Target, a pyridoxamine 5'-phosphate oxidase family protein from an Acidimicrobiales bacterium: MGPWHWPADPGHRRKGGSIMSDTADGLITEDMADLLAGTGLAYVASVNPDGTPNLSPKSSVRACDGENLVFANVASPRTIRNIAINSAVEINVFDPARRRGFRFRGTAELVHDPELVDLVAAELGPEYPIDGVVKIRVEAATPVWSPVYSSEDIGGGPTAGG

Starting design, an 80-residue minibinder: SSLSPEELAEDEANRKELALLSIEELEEKLASSKFIRAKVESLIEEPKNSEQGSAYYNGLHERRNRYIASIEEALAKKRQ

Folding the sequences together gives this model.
């Protein structure tokens, strides 16, 4: 099913982050996965039925393998409605301390795969009841960094727009 | 102790989906499911979890045990 697989042999053990190696075949690198987990908040853009943007912060966006991101469906009726009509999404995560982040573009669907549901439920704990998991197949991933807004790097401020 | 109608329906849907998978796919799911069960077991044992938190993780553990049993049943059928 997924582009990643765990070892099938009884003698192999799954390493924590080893599924997401630095040289993984998918677009999601270990660095990206670590930044998603460590930053704690990402923003998910979806398309409303009238074509206007919807932007929703999500604290549970994680890489589940080298090709897919997941996040819990915790009372997200607008996002769920939107992806059912138009599966296009974009996700932005930015770490202000390191002045860098990533932008992920992909295709989303709500799934109730017991493995993904239980994994996300275990990660979130009882405070956040979930109704399924949004799984995003990542089609593009690009770095985002803020060289323009660093007092040390650019002499005190953003470039004037004029 | 006894399964609710929702839990029974969930188990039946899982069995139908698992029946469509190959032996190799089922073996992969079994391994990942056992990994998830071990993670849930460690969370049950964490001293910082509240009594409500322990009940939550016990529920996940029971659900995961039923899923693992369904995978093992599907494997047994395909290996006949």
């Amino acid at each position: 099913m997924g582009p990643w697989h765990w070892p099938a042999d009884p003698g192999h053990r799954r390493k924590g982050g080893s599924i997401m190696s630095d040289t993984a075949d998918g677009l999601i690198t270990e660095d990206m996965a670590d930044l998603l987990a460590g930053t704690g908040l990402a923003y998910v853009a979806s398309v409303n039925p009238d074509g206007t943007p919807n932007l929703s912060p999500k604290s549970s966006v994680r890489a589940c393998d080298g090709e897919n991101l997941v996040f819990a469906n915790v009372a997200s009726p607008r996002t769920i409605r939107n992806i059912a009509i138009n599966s296009a999404v974009e996700i932005n995560v930015f770490d202000p301390a390191r002045r860098r982040g990533f932008r992920f573009r992909g295709t989303a669907e709500l799934v109730h795969d017991p493995e993904l549901v239980d994994l996300v439920a275990a990660e979130l704990g009882p405070e956040y009841p979930i109704d399924g998991v949004v799984k995003i197949r990542v089609e593009a991933a690009t770095p985002v960094w803020s060289p323009v807004y660093s007092s040390e790097d650019i002499g005190g401020g953003p470039t004037a727009g004029g | 102790s006894s399964l609710s109608p929702e839990e029974l329906a969930e188990d039946e849907a899982n069995r139908k989906e698992l029946a469509l998978l190959s032996i190799e796919e089922l073996e992969e799911k079994l391994a990942s499911s056992k990994f998830i069960r071990a993670k849930v077991e460690s969370l049950i044992e964490e001293p910082k979890n509240s009594e409500q938190g322990s009940a939550y993780y016990n529920g996940l553990h029971e659900r995961r045990n039923r899923y693992i049993a369904s995978i093992e049943e599907a494997l047994a059928k395909k290996r006949q």

The site centres on the target's helix from P114 to E123 and the loop after it, including G125 and P126. It mixes acidic side chains (E115, D118, E123) with nonpolar ones (L116, L119, A121, A122), and the binder meets it with its second and third helices. All structures and binding outcomes here are computational estimates, and none has been measured. Each trial is made on the template, the best design so far.

What's the effect of F35L and Y56P on predicted binding?

Negative. Binder F35, on the second helix, has no stable contact to lose. Y56, on the third, rests against target A121, G125 and P126 and hydrogen-bonds to the backbone of the first two. Proline removes that ring and tends to disrupt helices, making it the likelier culprit, but the substitutions arrive together and the variant cannot be placed reliably on the target.

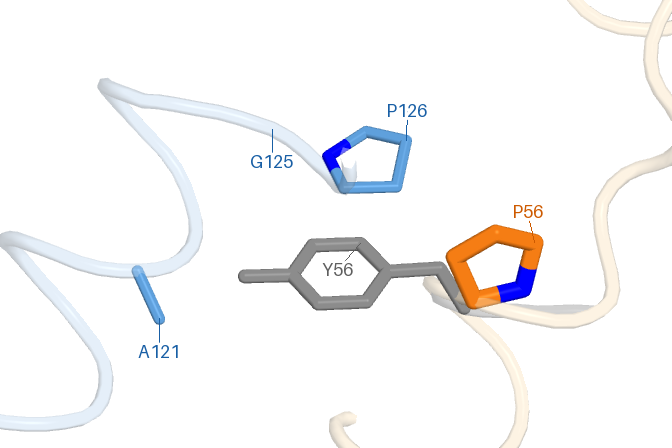
Y56P laid onto the template's pose near A121, G125 and P126, with the old side chain gray, the new one orange and target residues blue. Throughout, dashed lines are the polar contacts of just the one model drawn; the text counts only contacts that most of the models share.

Could you help me understand how L60M and R63H affect recognition of the target?

Predicted recognition suffers. On the binder's third helix, L60 covers target A121 and A122, while R63 forms a salt bridge with D118. Methionine is more flexible than leucine, and histidine is shorter than arginine and mostly uncharged. Either could weaken the fit, and no dependable pose emerges to tell them apart.

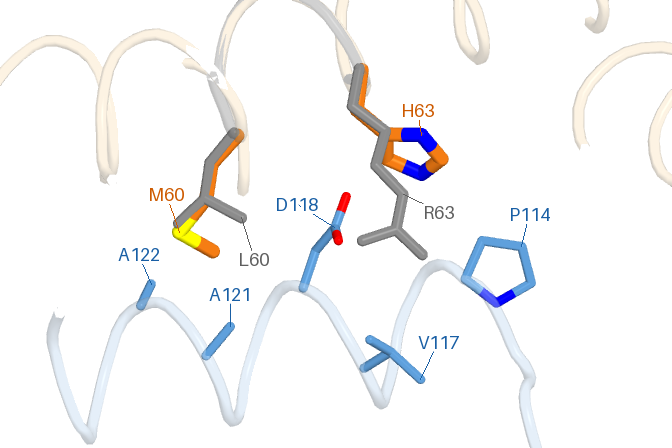
L60M and R63H laid onto the template's pose near target P114, V117, D118, A121 and A122.

Does Y56L alone improve recognition?

No, recognition is predicted to worsen, and the binder's placement becomes uncertain. Leucine is nonpolar and suits a helix, so those qualities are evidently not enough here. It lacks both the hydroxyl and the flat ring that tyrosine brings to target A121, G125 and P126.

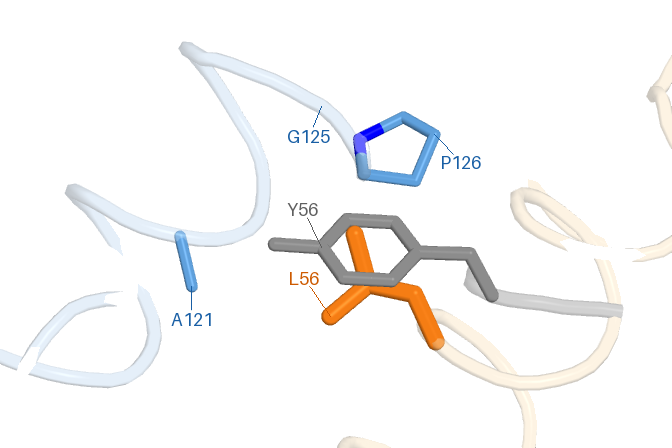
Y56L beside target A121, G125 and P126.

Give me a call on V40N with Y56L: keep, cut, or indifferent?

Cut; modelled binding worsens. Binder V40, on the second helix, only grazes target A122, and asparagine makes that spot polar. Again there is no trustworthy pose. Since Y56L is harmful by itself, this trial says little about V40N except that it offers no rescue.

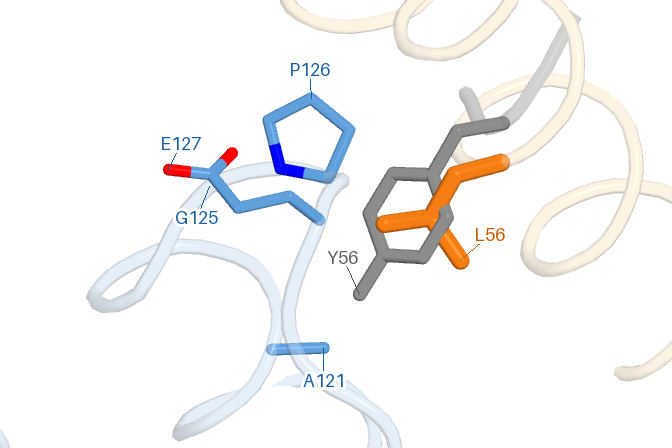
Y56L beside target A121, G125, P126 and E127.

What do N14H and R64Q do to expected binding?

Neutral, so the template stays. Binder position 14, on the first helix, goes from brushing target P114 to brushing E115. On the third helix, R64 has a salt bridge with D118, a hydrogen bond to the P114 backbone and contact with E115, whereas Q64 only hydrogen-bonds to D118. The pose shifts, and binder S32 loses its hydrogen bond to E115. That these losses cost so little suggests arginine is replaceable at 64.

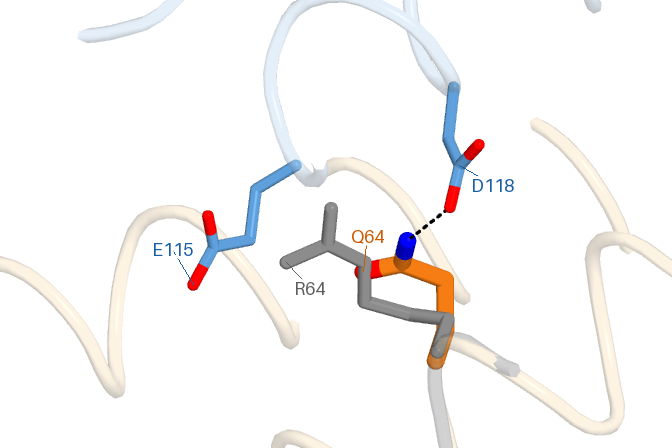
R64Q near target E115 and D118, with the old binder laid onto the new pose.

I wonder how E25G and L60K affect recognition?

It is predicted to suffer, with no convincing pose. Binder E25 makes no lasting target contact, but glycine could loosen the second helix. Lysine at 60 brings a charge to the spot where leucine covers target A121 and A122, whose methyl groups cannot compensate it. Both explanations are plausible, and neither is isolated.

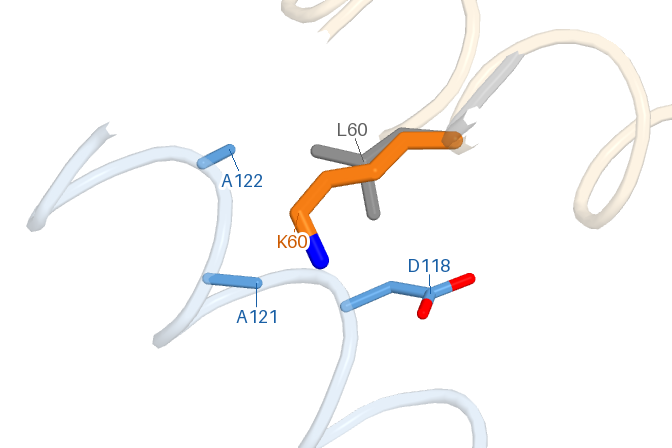
L60K laid onto the template's pose near target D118, A121 and A122.

Does I36V confer better recognition?

Yes, predicted recognition improves, and this becomes the template. On the binder's second helix, I36 lies against target E115; the smaller valine touches both E115 and L119. As the pose shifts, binder F35 gains contact with target W6 and P10, and Y57 hydrogen-bonds to the backbone of A122. Removing one carbon appears to let the surfaces settle together more favorably.

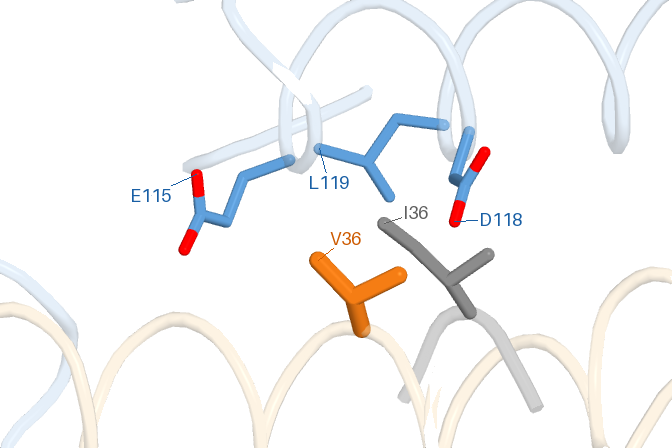
I36V beside target E115, D118 and L119.

Keep, cut, or indifferent on V36T with S42Q?

Cut; computed binding worsens. Binder position 42 stays clear of the target either way. T36 hydrogen-bonds to target E115 but gives up valine's snug contact with E115 and L119. The binder moves, K29 loses a salt bridge with E115, and S32 and F35 lose touch with target W6. Threonine is about valine's size, so its polarity is the likely problem, although S42Q may contribute.

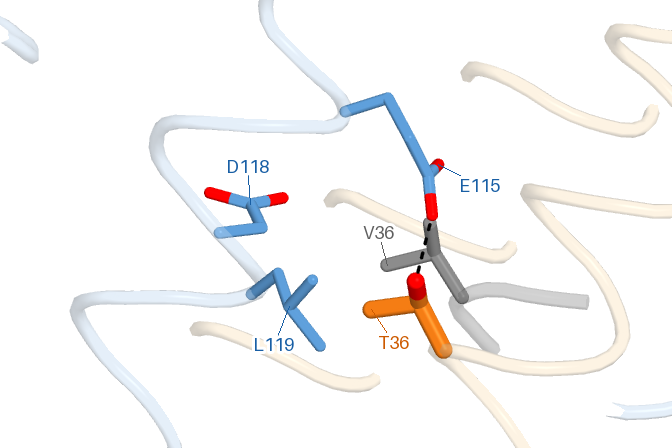
V36T beside target E115, D118 and L119.

What is the predicted effect of K29L, in brief?

Strongly negative. In the template, K29 on the binder's second helix forms salt bridges with both target D113 and E115. Leucine can form neither, and the variant has no reliable placement. This single substitution points to the positive charge as an anchor at the acidic start of the site.

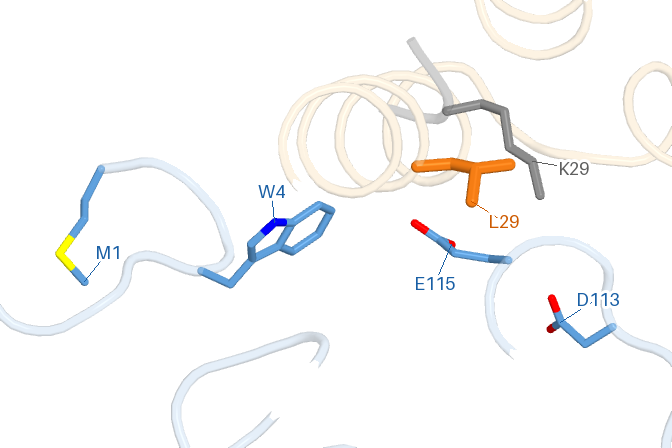
K29L with target M1, W4, D113 and E115.

Can you help me understand the effect of R64V and Y67R on recognition?

Predicted recognition improves, and both enter the template. Binder V64 rests against target D118, giving up arginine's salt bridges with E115 and D118 and its hydrogen bond to the P114 backbone. One helical turn along, Y67 only skims P114 and E115, whereas R67 lies against both and forms a salt bridge with D118.

The pose shifts, bringing binder L60 against D118 while three contacts lapse: binder S32 with W6, S33 with E115 and F35 with P10. The charge may simply be better placed at 67, but the credit belongs to the pair.

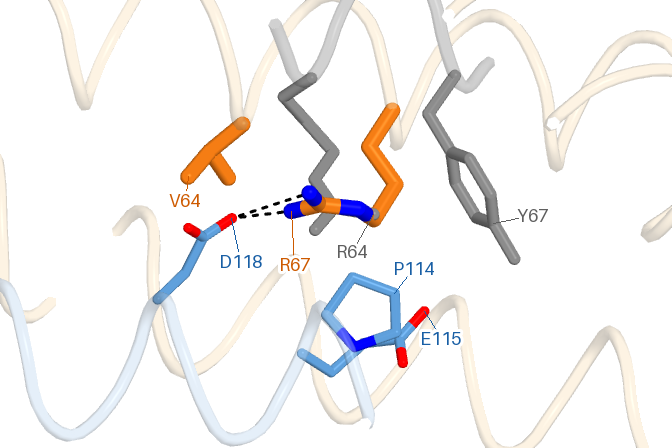
R64V and Y67R beside target P114, E115 and D118.

Do S32I and Y56F improve recognition?

Yes, in the model they do, and both are carried forward. Binder S32 touches target E115, while the larger, nonpolar I32 also reaches L116. F56 loses tyrosine's backbone hydrogen bonds yet keeps its ring against A121, G125 and P126. Binder K29 also regains its salt bridge with D113.

Neither substitution can claim the gain alone. Still, set beside the proline and leucine trials, this suggests that the ring matters more at 56 than the hydroxyl.

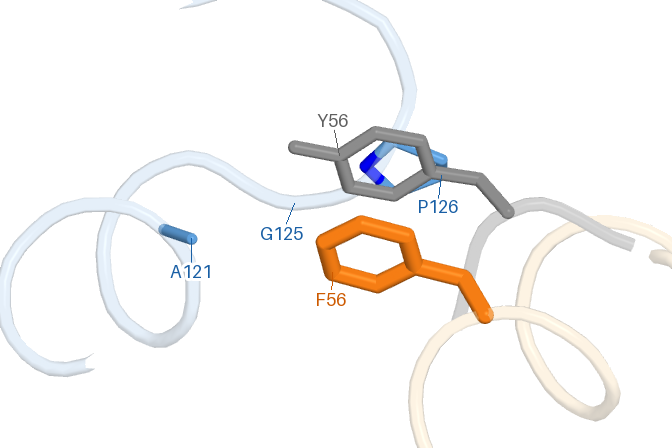
Y56F beside target A121, G125 and P126.

What's your call on R63Y: keep, cut, or indifferent?

Cut; predicted binding worsens sharply. Tyrosine still touches target D118, but arginine's salt bridge is gone and the pose shifts. Contact alone seems a poor replacement for charge pairing here, which also fits the earlier setback involving R63H.

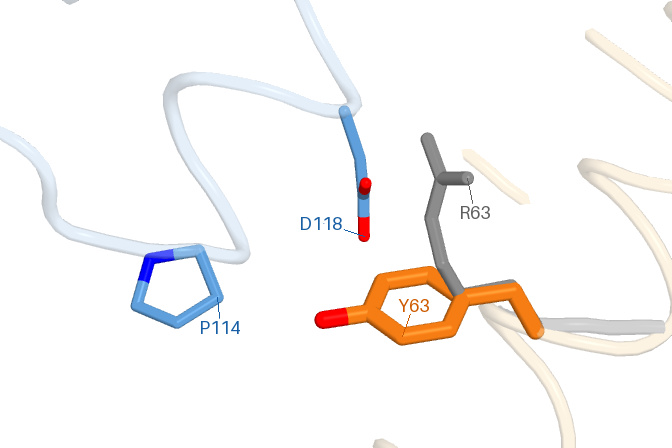
R63Y beside target P114 and D118.

How does S50D affect modelled binding?

Neutral, and it is not kept. Position 50 lies in the loop between the binder's second and third helices, where neither serine nor aspartate holds a target contact. The pose shifts, but the new charge has no evident partner to attract or repel.

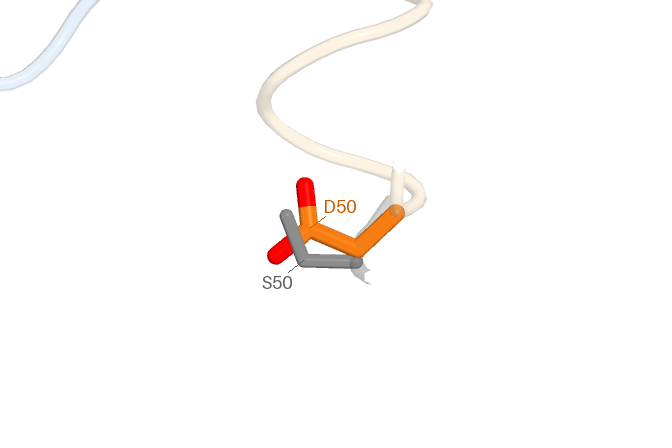
S50D, with no target residue close enough to be drawn.

I wonder what Q52K and E73A do to recognition?

Predicted recognition looks essentially the same, so the template stands. Both positions are on the binder's third helix, and neither engages the target consistently before or after. Making the binder more positive away from the contact surface seems to bring little, even at this acidic site.

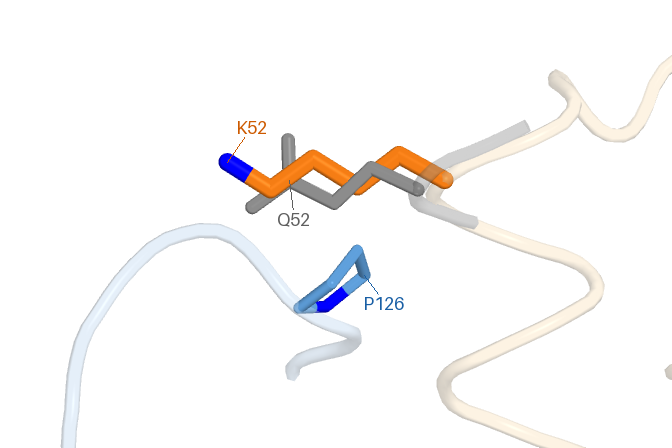
Q52K with target P126.

Does K39R confer improved recognition?

No; expected recognition is about level, and lysine stays. From the binder's second helix, either side chain lies along target E123 and forms a salt bridge with it. Arginine also comes near the like charge of target R62, which may offset any benefit.

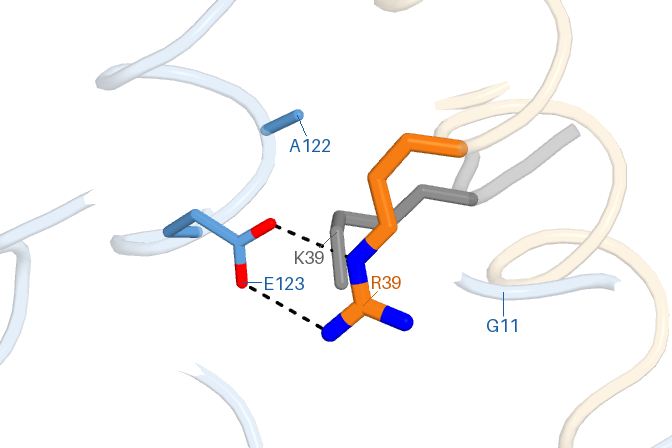
K39R with target G11, A122 and E123.

The best design carries S32I, I36V, Y56F, R64V and Y67R. It is predicted to bind far better than the start, with a confidently modelled interface.

Its sequence: SSLSPEELAEDEANRKELALLSIEELEEKLAISKFVRAKVESLIEEPKNSEQGSAFYNGLHERVNRRIASIEEALAKKRQ

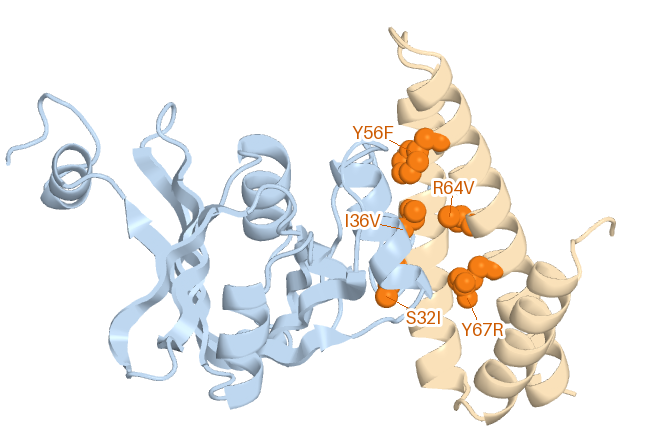
The final complex, with the target pale blue, the binder pale orange and side chains that differ from the start as orange spheres.

The predictions favor a binder that covers this target's nonpolar patches and meets its acids with well-placed positive charges. Binder K29 pairs with D113 and E115, R63 with D118, and lysine or arginine at 39 with E123. Arginine at 67 is favored together with valine at 64, though in the final model it lies against P114 and E115 without its earlier salt bridge.

The nonpolar surface needs a close fit: binder I32 against L116, a small V36 against L119, F35 against P3, W6 and L119, and L60 over A121 and A122. Position 56 does best with an aromatic ring against A121, G125 and P126, and neighboring Y57 hydrogen-bonds to the A122 backbone.

The predictions argue most clearly against removing the charge at 29 or 63, or the ring at 56. Polar side chains at 36 and 60 also look unfavorable, though they were tried only alongside other substitutions, and charge changes away from the interface appear to offer little.